# A minibinder against an Arabidopsis cysteine-rich repeat protein

The target was putative cysteine-rich repeat secretory protein 21 from *Arabidopsis thaliana*, or possibly one domain of it. Its site consisted mainly of β-strands, bordered by loops and a short stretch of helix.

Target sequence: LNQTNAYLHHKCVNDQGTYNSGTPYEKNLNSLIRTISTLNLNFGFVHSSNGDAPNSVFIKLQCRGDSYFSKCRSCLATANSEIRRRCPKNKEKIIWYDNCVLEISSIDTFNKIDYQNNFFMYNAKDVSGDIELFNKNTRDLLHELKEKANIKSKKDFMYAAGEKGLGEKKLYAMVQCTKDLTPNNCNVCLNWIMAKLPKCCKGKQGGRVLSTSCNFRYELYPFLMI

Starting minibinder, 90 residues: SLILDVDDAVDVAYRTTSGTVTRYRVTGTADDDELWVVVSQLDPDEDDDDLDVVVVDVDDDDADADGLPVDITVARDADGRWVWTIRRRR

Here is the predicted structure of the unmutated complex.
Amino acid sequence: LNQTNAYLHHKCVNDQGTYNSGTPYEKNLNSLIRTISTLNLNFGFVHSSNGDAPNSVFIKLQCRGDSYFSKCRSCLATANSEIRRRCPKNKEKIIWYDNCVLEISSIDTFNKIDYQNNFFMYNAKDVSGDIELFNKNTRDLLHELKEKANIKSKKDFMYAAGEKGLGEKKLYAMVQCTKDLTPNNCNVCLNWIMAKLPKCCKGKQGGRVLSTSCNFRYELYPFLMI
Amino acid sequence: SLILDVDDAVDVAYRTTSGTVTRYRVTGTADDDELWVVVSQLDPDEDDDDLDVVVVDVDDDDADADGLPVDITVARDADGRWVWTIRRRR
Repeated sequence: LNQTNAYLHHKCVNDQGTYNSGTPYEKNLNSLIRTISTLNLNFGFVHSSNGDAPNSVFIKLQCRGDSYFSKCRSCLATANSEIRRRCPKNKEKIIWYDNCVLEISSIDTFNKIDYQNNFFMYNAKDVSGDIELFNKNTRDLLHELKEKANIKSKKDFMYAAGEKGLGEKKLYAMVQCTKDLTPNNCNVCLNWIMAKLPKCCKGKQGGRVLSTSCNFRYELYPFLMI
Repeated sequence: SLILDVDDAVDVAYRTTSGTVTRYRVTGTADDDELWVVVSQLDPDEDDDDLDVVVVDVDDDDADADGLPVDITVARDADGRWVWTIRRRR
């Protein structure tokens, strides 16, 4: 499975209230989207705001590590269109695609881990054979990638992907944090979602846990773009 | 046991002996080759009266149990479309 702009999930969050068409909040949001849509997105990340309280709007976008530049621009356009359709009045709304996450909020979430808005996915296919060894190999690879994601580099900071041979099959995985997080907060976020492995996807051929702040994925097939 | 199409959703209500209720929305999503199960814990205000609910009573001590207490199976129908079923685990 390797589709550009494949929808995964969304949340229409009521905690920050609602807005109506034509109000300052909507105008600030539309203006902010227009501004960030002109960005080149070389590093696949945006944190930006528009307006003054009580009508401030913040946007955070993180594209997957293999989907910067034009793919990120495409994902932003698709995500904005769809989240506006699905959550037309919520001040706080989040949409996840295979290759990006878009968060719209009335408060600034810079360098804050989102413990509230998360979900998981698993591949319906079960692992055959030694399930405990598979689970251990999966945990080991994900933790290795977590360490690699926090090694600073200009291109791949906060992102790591890799593979591990499992006899006749290969395990493929990635981890990613949004680029506004410090290395410490990225580590905390990834540890938190990796602790969900037994609940989400023990014994499954693939799994993903996603927050607005960080995510991981593993599969028995390659899923990243070359 | 409920039979569901791709992108259908069902809620799972997970009730402890202390009376705490946790709700999850479960959706099957797919491409041509694979079906994924998407699971999201619901906020109290995310109820949808139009969705079926599978209710499961559990002990408070089972808070860290592996997976959800449901069995999900997958198949293709006669037209080659994905269908999936969900039922309470015994």

The binder's fourth strand lay along target residues F120 to A124, paired with them through backbone hydrogen bonds. Each round made one or more swaps in the working design, the best binder so far. All structures and binding outcomes here were computed, and none was measured.

## The paired strand and its surroundings

Round 1 combined L35P in the fourth strand with V74A in the sixth, and was predicted to enhance affinity. Proline kept leucine's backbone hydrogen bond and packing with target A124 and also reached target K125, while the smaller alanine largely withdrew from A124. The pair may have fitted this target loop more comfortably, but neither swap could be credited alone. Both were carried forward.

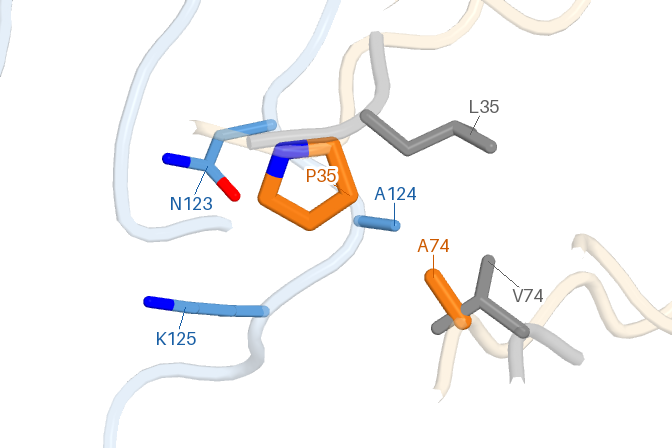
L35P and V74A beside target N123, A124 and K125, with old side chains gray, new ones orange and target residues blue. Each close-up shows one of several predicted models, with close polar atoms joined by dashes; the text follows the consensus of the predictions, so the two can differ.

Round 2 made I3R, D31L and R88P, in the first, third and seventh strands, and the variant was predicted to bind better. Only position 31 steadily met the target. Its aspartate had formed a salt bridge with target R217 but sat near the like charge of target D98, whereas leucine rested against D98. Relief of that repulsion was a plausible cause, although the other swaps may have contributed. All three entered the working design.

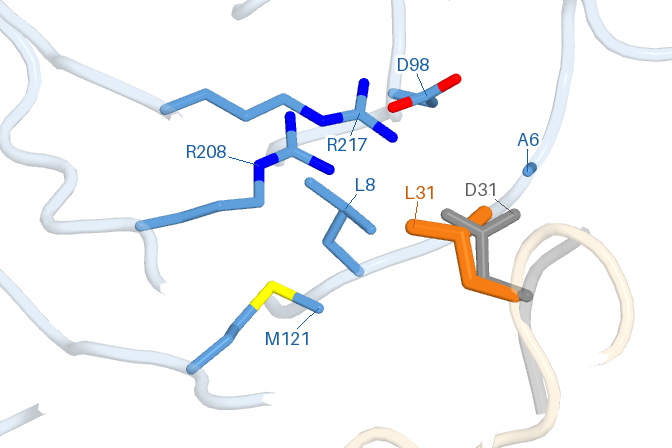
D31L among target A6, L8, D98, M121, R208 and R217.

With round 3's swaps, D32I in a loop and V38M in the paired strand, binding was expected to be comparable. Isoleucine gave up a salt bridge to target R217 and a hydrogen bond to target Y221, settling against the target's L1 and Q3. Methionine kept valine's contacts with target F119 and M121 and extended to L8 and H9. New packing may have offset lost polar bonds, and neither swap was kept.

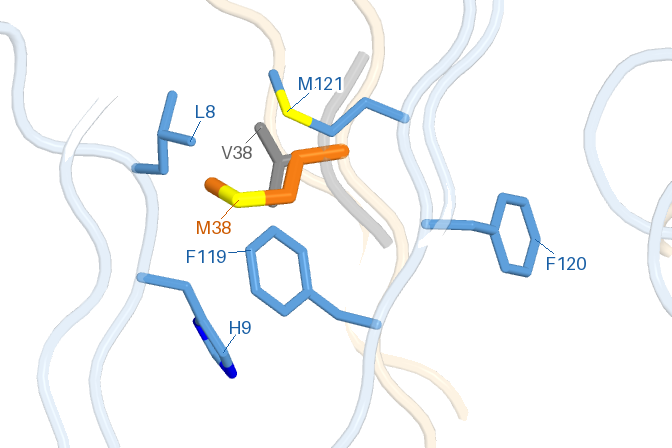
V38M with target L8, H9, F119, F120 and M121.

## Behind and along the binding face

Round 4 placed Y14V in the second strand, and predicted affinity was higher than the working design's. Neither side chain made lasting contact with the target. Binder D66 gained a salt bridge with target K202, but the contacts did not explain how the swap helped. It was retained.

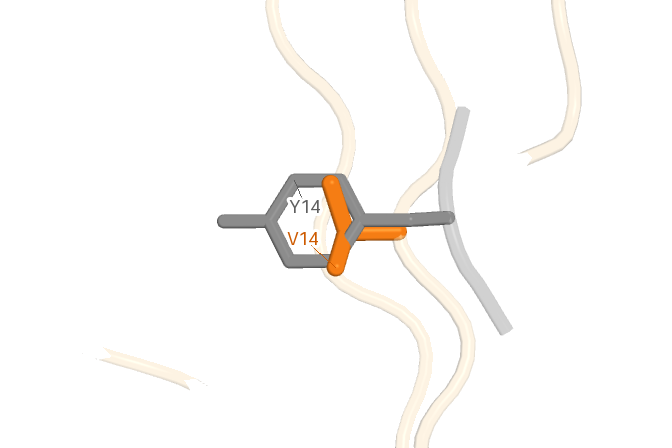
Y14V, with no target residue near enough to be drawn.

After V38F in round 5, computed affinity stood slightly below that of the working design. The ring kept valine's packing against target F119 and M121 and added H9, but binder S40 stopped packing against H9 and binder Q41 lost its hydrogen bond to target K11. A rigid ring may have crowded a spot that had accepted flexible methionine. Valine stayed.

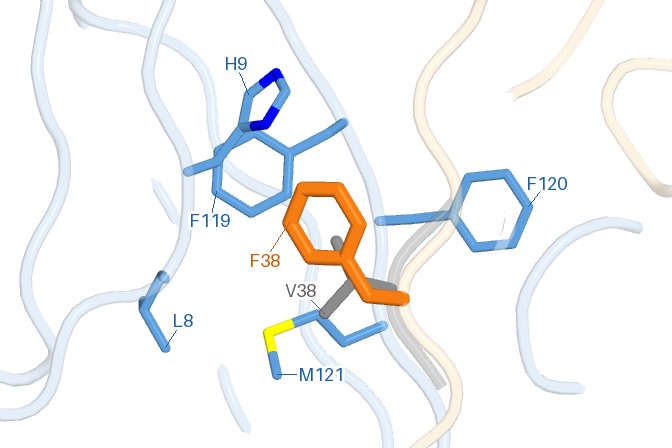
V38F with target L8, H9, F119, F120 and M121.

## The charged border

Round 6 paired V12I in the second strand with E34Q in the fourth, and was classed in the predictions as affinity-neutral. Position 12 stayed clear of the target. Glutamine preserved glutamate's hydrogen bond to target N123 and its packing against target Y221, and replaced the salt bridge to target K125 with a hydrogen bond. A neutral polar group therefore seemed sufficient here. Neither swap was adopted.

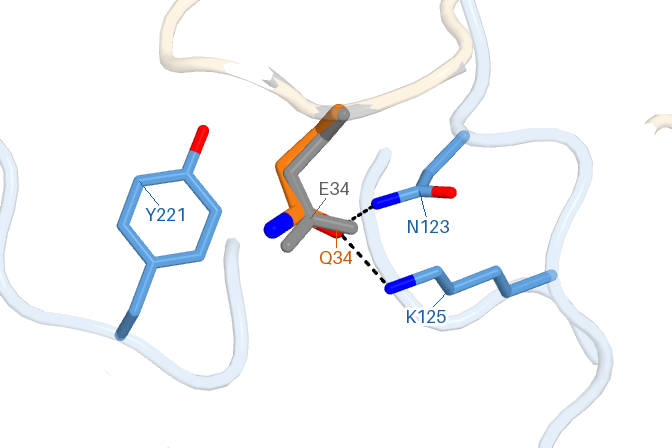
E34Q beside target N123, K125 and Y221.

The L31W variant of round 7 was predicted to bind about as well as the working design. Leucine by then only grazed the target, whereas tryptophan lay against target A6, D98 and R217. Next door, binder D32 lost its bonds to target R217 and Y221, perhaps cancelling any benefit of the larger surface. Leucine remained.

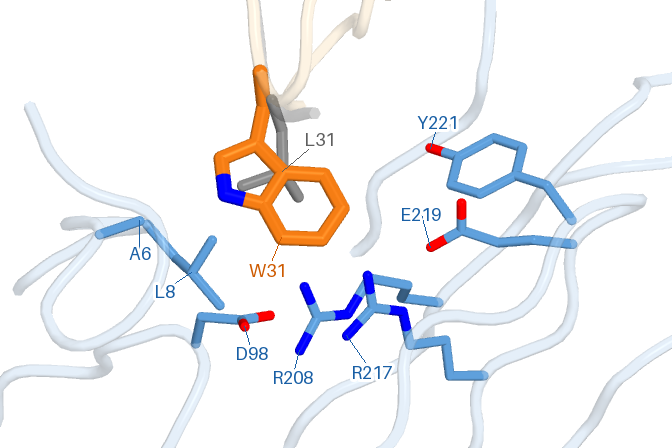
L31W among target A6, L8, D98, R208, R217, E219 and Y221.

## Around the target's A124 loop

With P35M and W36H in the paired strand and E46T in a loop, round 8's binding was expected to be poorer. Methionine held on to target A124 but not K125, and threonine lost glutamate's salt bridge to target K11. Tryptophan had spread across target M121, Y122, N123, G206, G207, R208 and E219. Histidine packed only against N123, although it still hydrogen-bonded to target Y221. The smaller ring was a likely contributor, but was not tested alone. All three swaps were set aside.

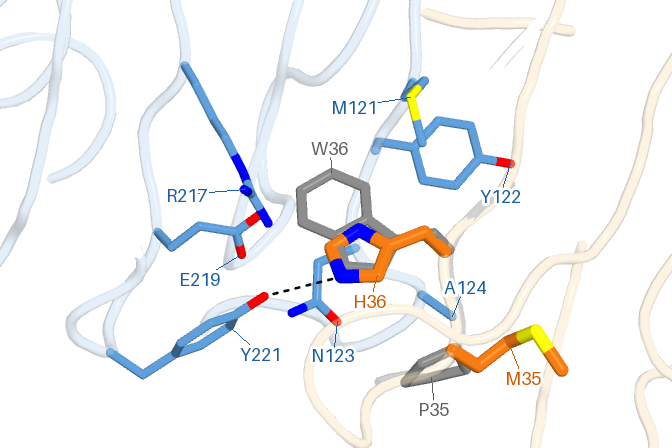
W36H and P35M with target M121, Y122, N123, A124, R217, E219 and Y221.

Round 9 introduced W84F in the seventh strand, and modelled affinity was similar to the working design's. Either ring merely brushed target A124, so there was apparently little contact to lose. The swap was not kept.

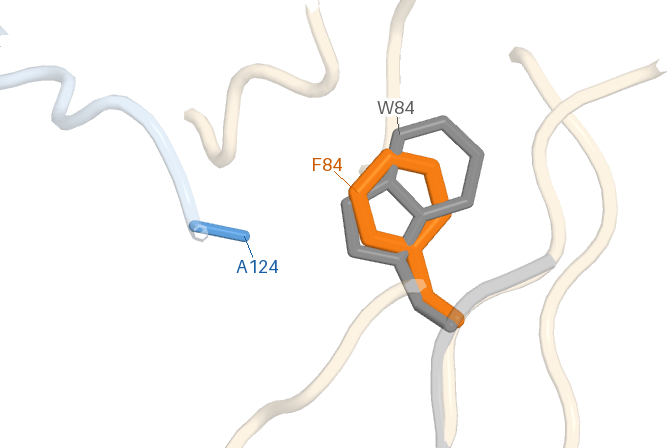
W84F near target A124.

After D8Q, D32G and E34D in round 10, predicted affinity stood level with that of the working design. Position 8, in the second strand, lay outside the interface. Glycine shed aspartate's bonds to target R217 and Y221, but also removed a negative charge near target E219. The shorter acid at 34 still reached target N123 and K125, though it now sat near E219 itself. Attraction and repulsion may have roughly balanced, and the working design was unchanged.

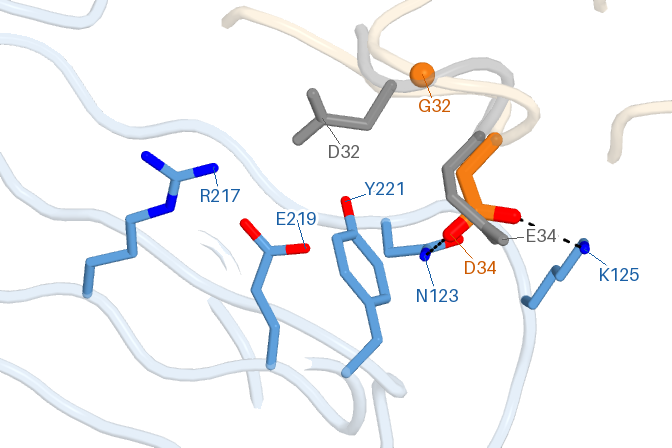
E34D and D32G with target N123, K125, R217, E219 and Y221.

## Side chains along the strand pairing

Round 11 joined V39E and S40Q in the paired strand with D43E in the following loop, and was predicted to reduce affinity slightly. Position 39 kept its backbone bond and packing with target F120, position 40 still hydrogen-bonded to target H9, and position 43 remained free of steady contact. Elsewhere, binder Q41 and D66 lost their bonds to target K11 and K202. A charged group may have suited the nonpolar F120 ring less well than valine did, but the effects could not be separated. None was carried forward.

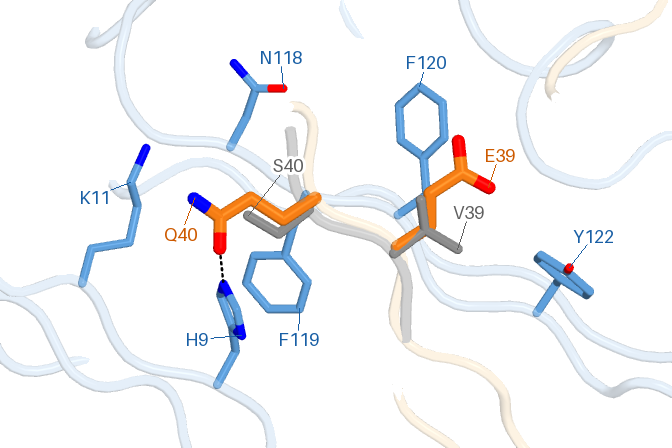
S40Q and V39E with target H9, K11, N118, F119, F120 and Y122.

The W36G variant of round 12 was predicted to bind worse. Where tryptophan had spanned several target strands, glycine only skimmed target Y122. This single swap showed that the tryptophan mattered, probably through the broad surface it buried, although glycine may also have loosened the binder's strand. Tryptophan stayed.

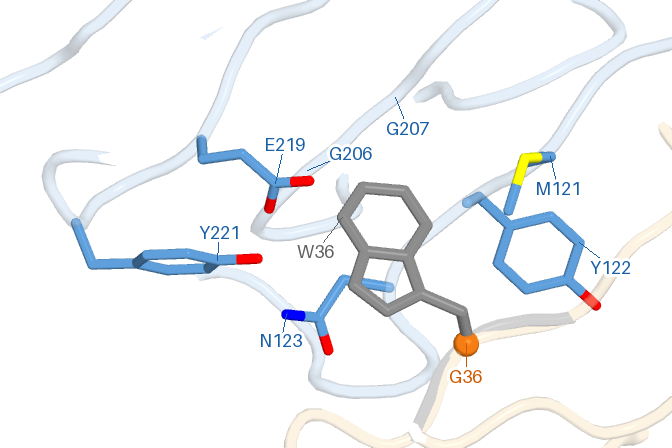
W36G with target M121, Y122, N123, G206, G207, E219 and Y221.

With P35N and V39Y in round 13, binding was expected to be far poorer. Asparagine kept the backbone bond to target A124 but lost proline's packing against A124 and K125. Tyrosine retained valine's contacts with target F120, added target Y122 and hydrogen-bonded to the backbone of target K199. Meanwhile, binder W36 and S40 lost hydrogen bonds to target Y221 and H9. Lost packing at 35, excess bulk at 39 or both could have been responsible, and the pair was dropped.

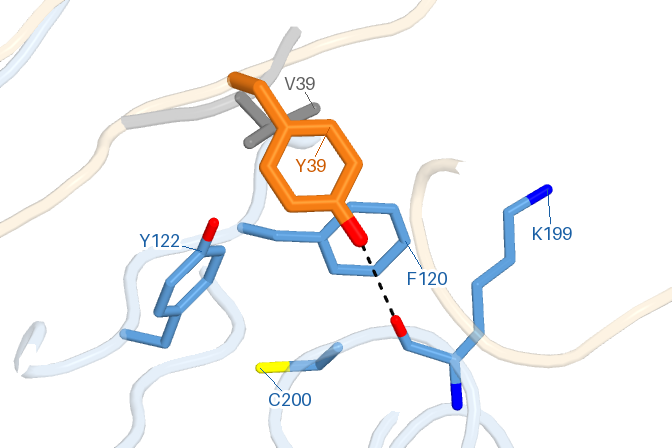
V39Y beside target F120, Y122, K199 and C200.

Round 14 restored a starting residue with P35L, and computed affinity was similar to the working design's. Leucine kept the backbone bond and packing with target A124 while losing touch with K125. Proline thus seemed dispensable in this background, which cautioned against crediting it with round 1's gain. The working design kept P35.

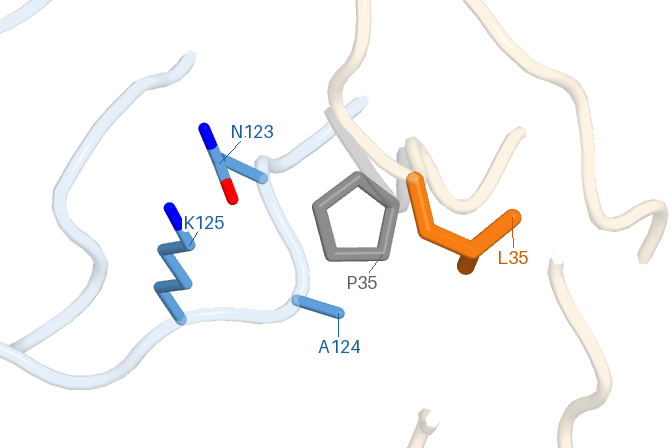
P35L beside target N123, A124 and K125.

## The interface as a whole

The best design overall came from round 4 and carried I3R, Y14V, D31L, L35P, V74A and R88P. It was predicted to bind far better than the start, and its interface was modelled with confidence.

Final sequence: SLRLDVDDAVDVAVRTTSGTVTRYRVTGTALDDEPWVVVSQLDPDEDDDDLDVVVVDVDDDDADADGLPVDITAARDADGRWVWTIRPRR

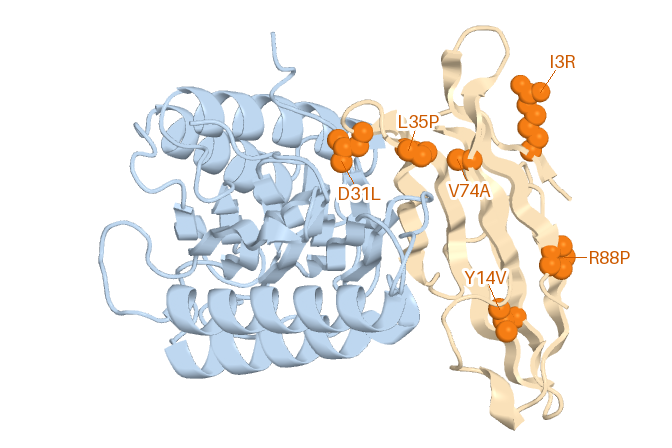
The whole final complex, with the target pale blue, the binder pale orange and side chains that differ from the start as orange spheres.

The predictions favored a binder strand whose positions 35, 37 and 39 paired with the backbone of target A124, Y122 and F120. Along it they favored a broad aromatic ring at 36, proline or leucine at 35, and compact nonpolar side chains at 38 and 39. At the border, they accepted leucine or tryptophan at 31, beside target D98, and an acid or amide at 34 that could reach target N123 and K125. Position 32 appeared permissive.

They disfavored glycine at 36 and, slightly, phenylalanine at 38. Histidine at 36, asparagine at 35, and glutamate or tyrosine at 39 also warranted caution, though each was tried only alongside other swaps. Larger side chains that added contacts did not reliably raise predicted affinity, and often came with the loss of neighboring bonds.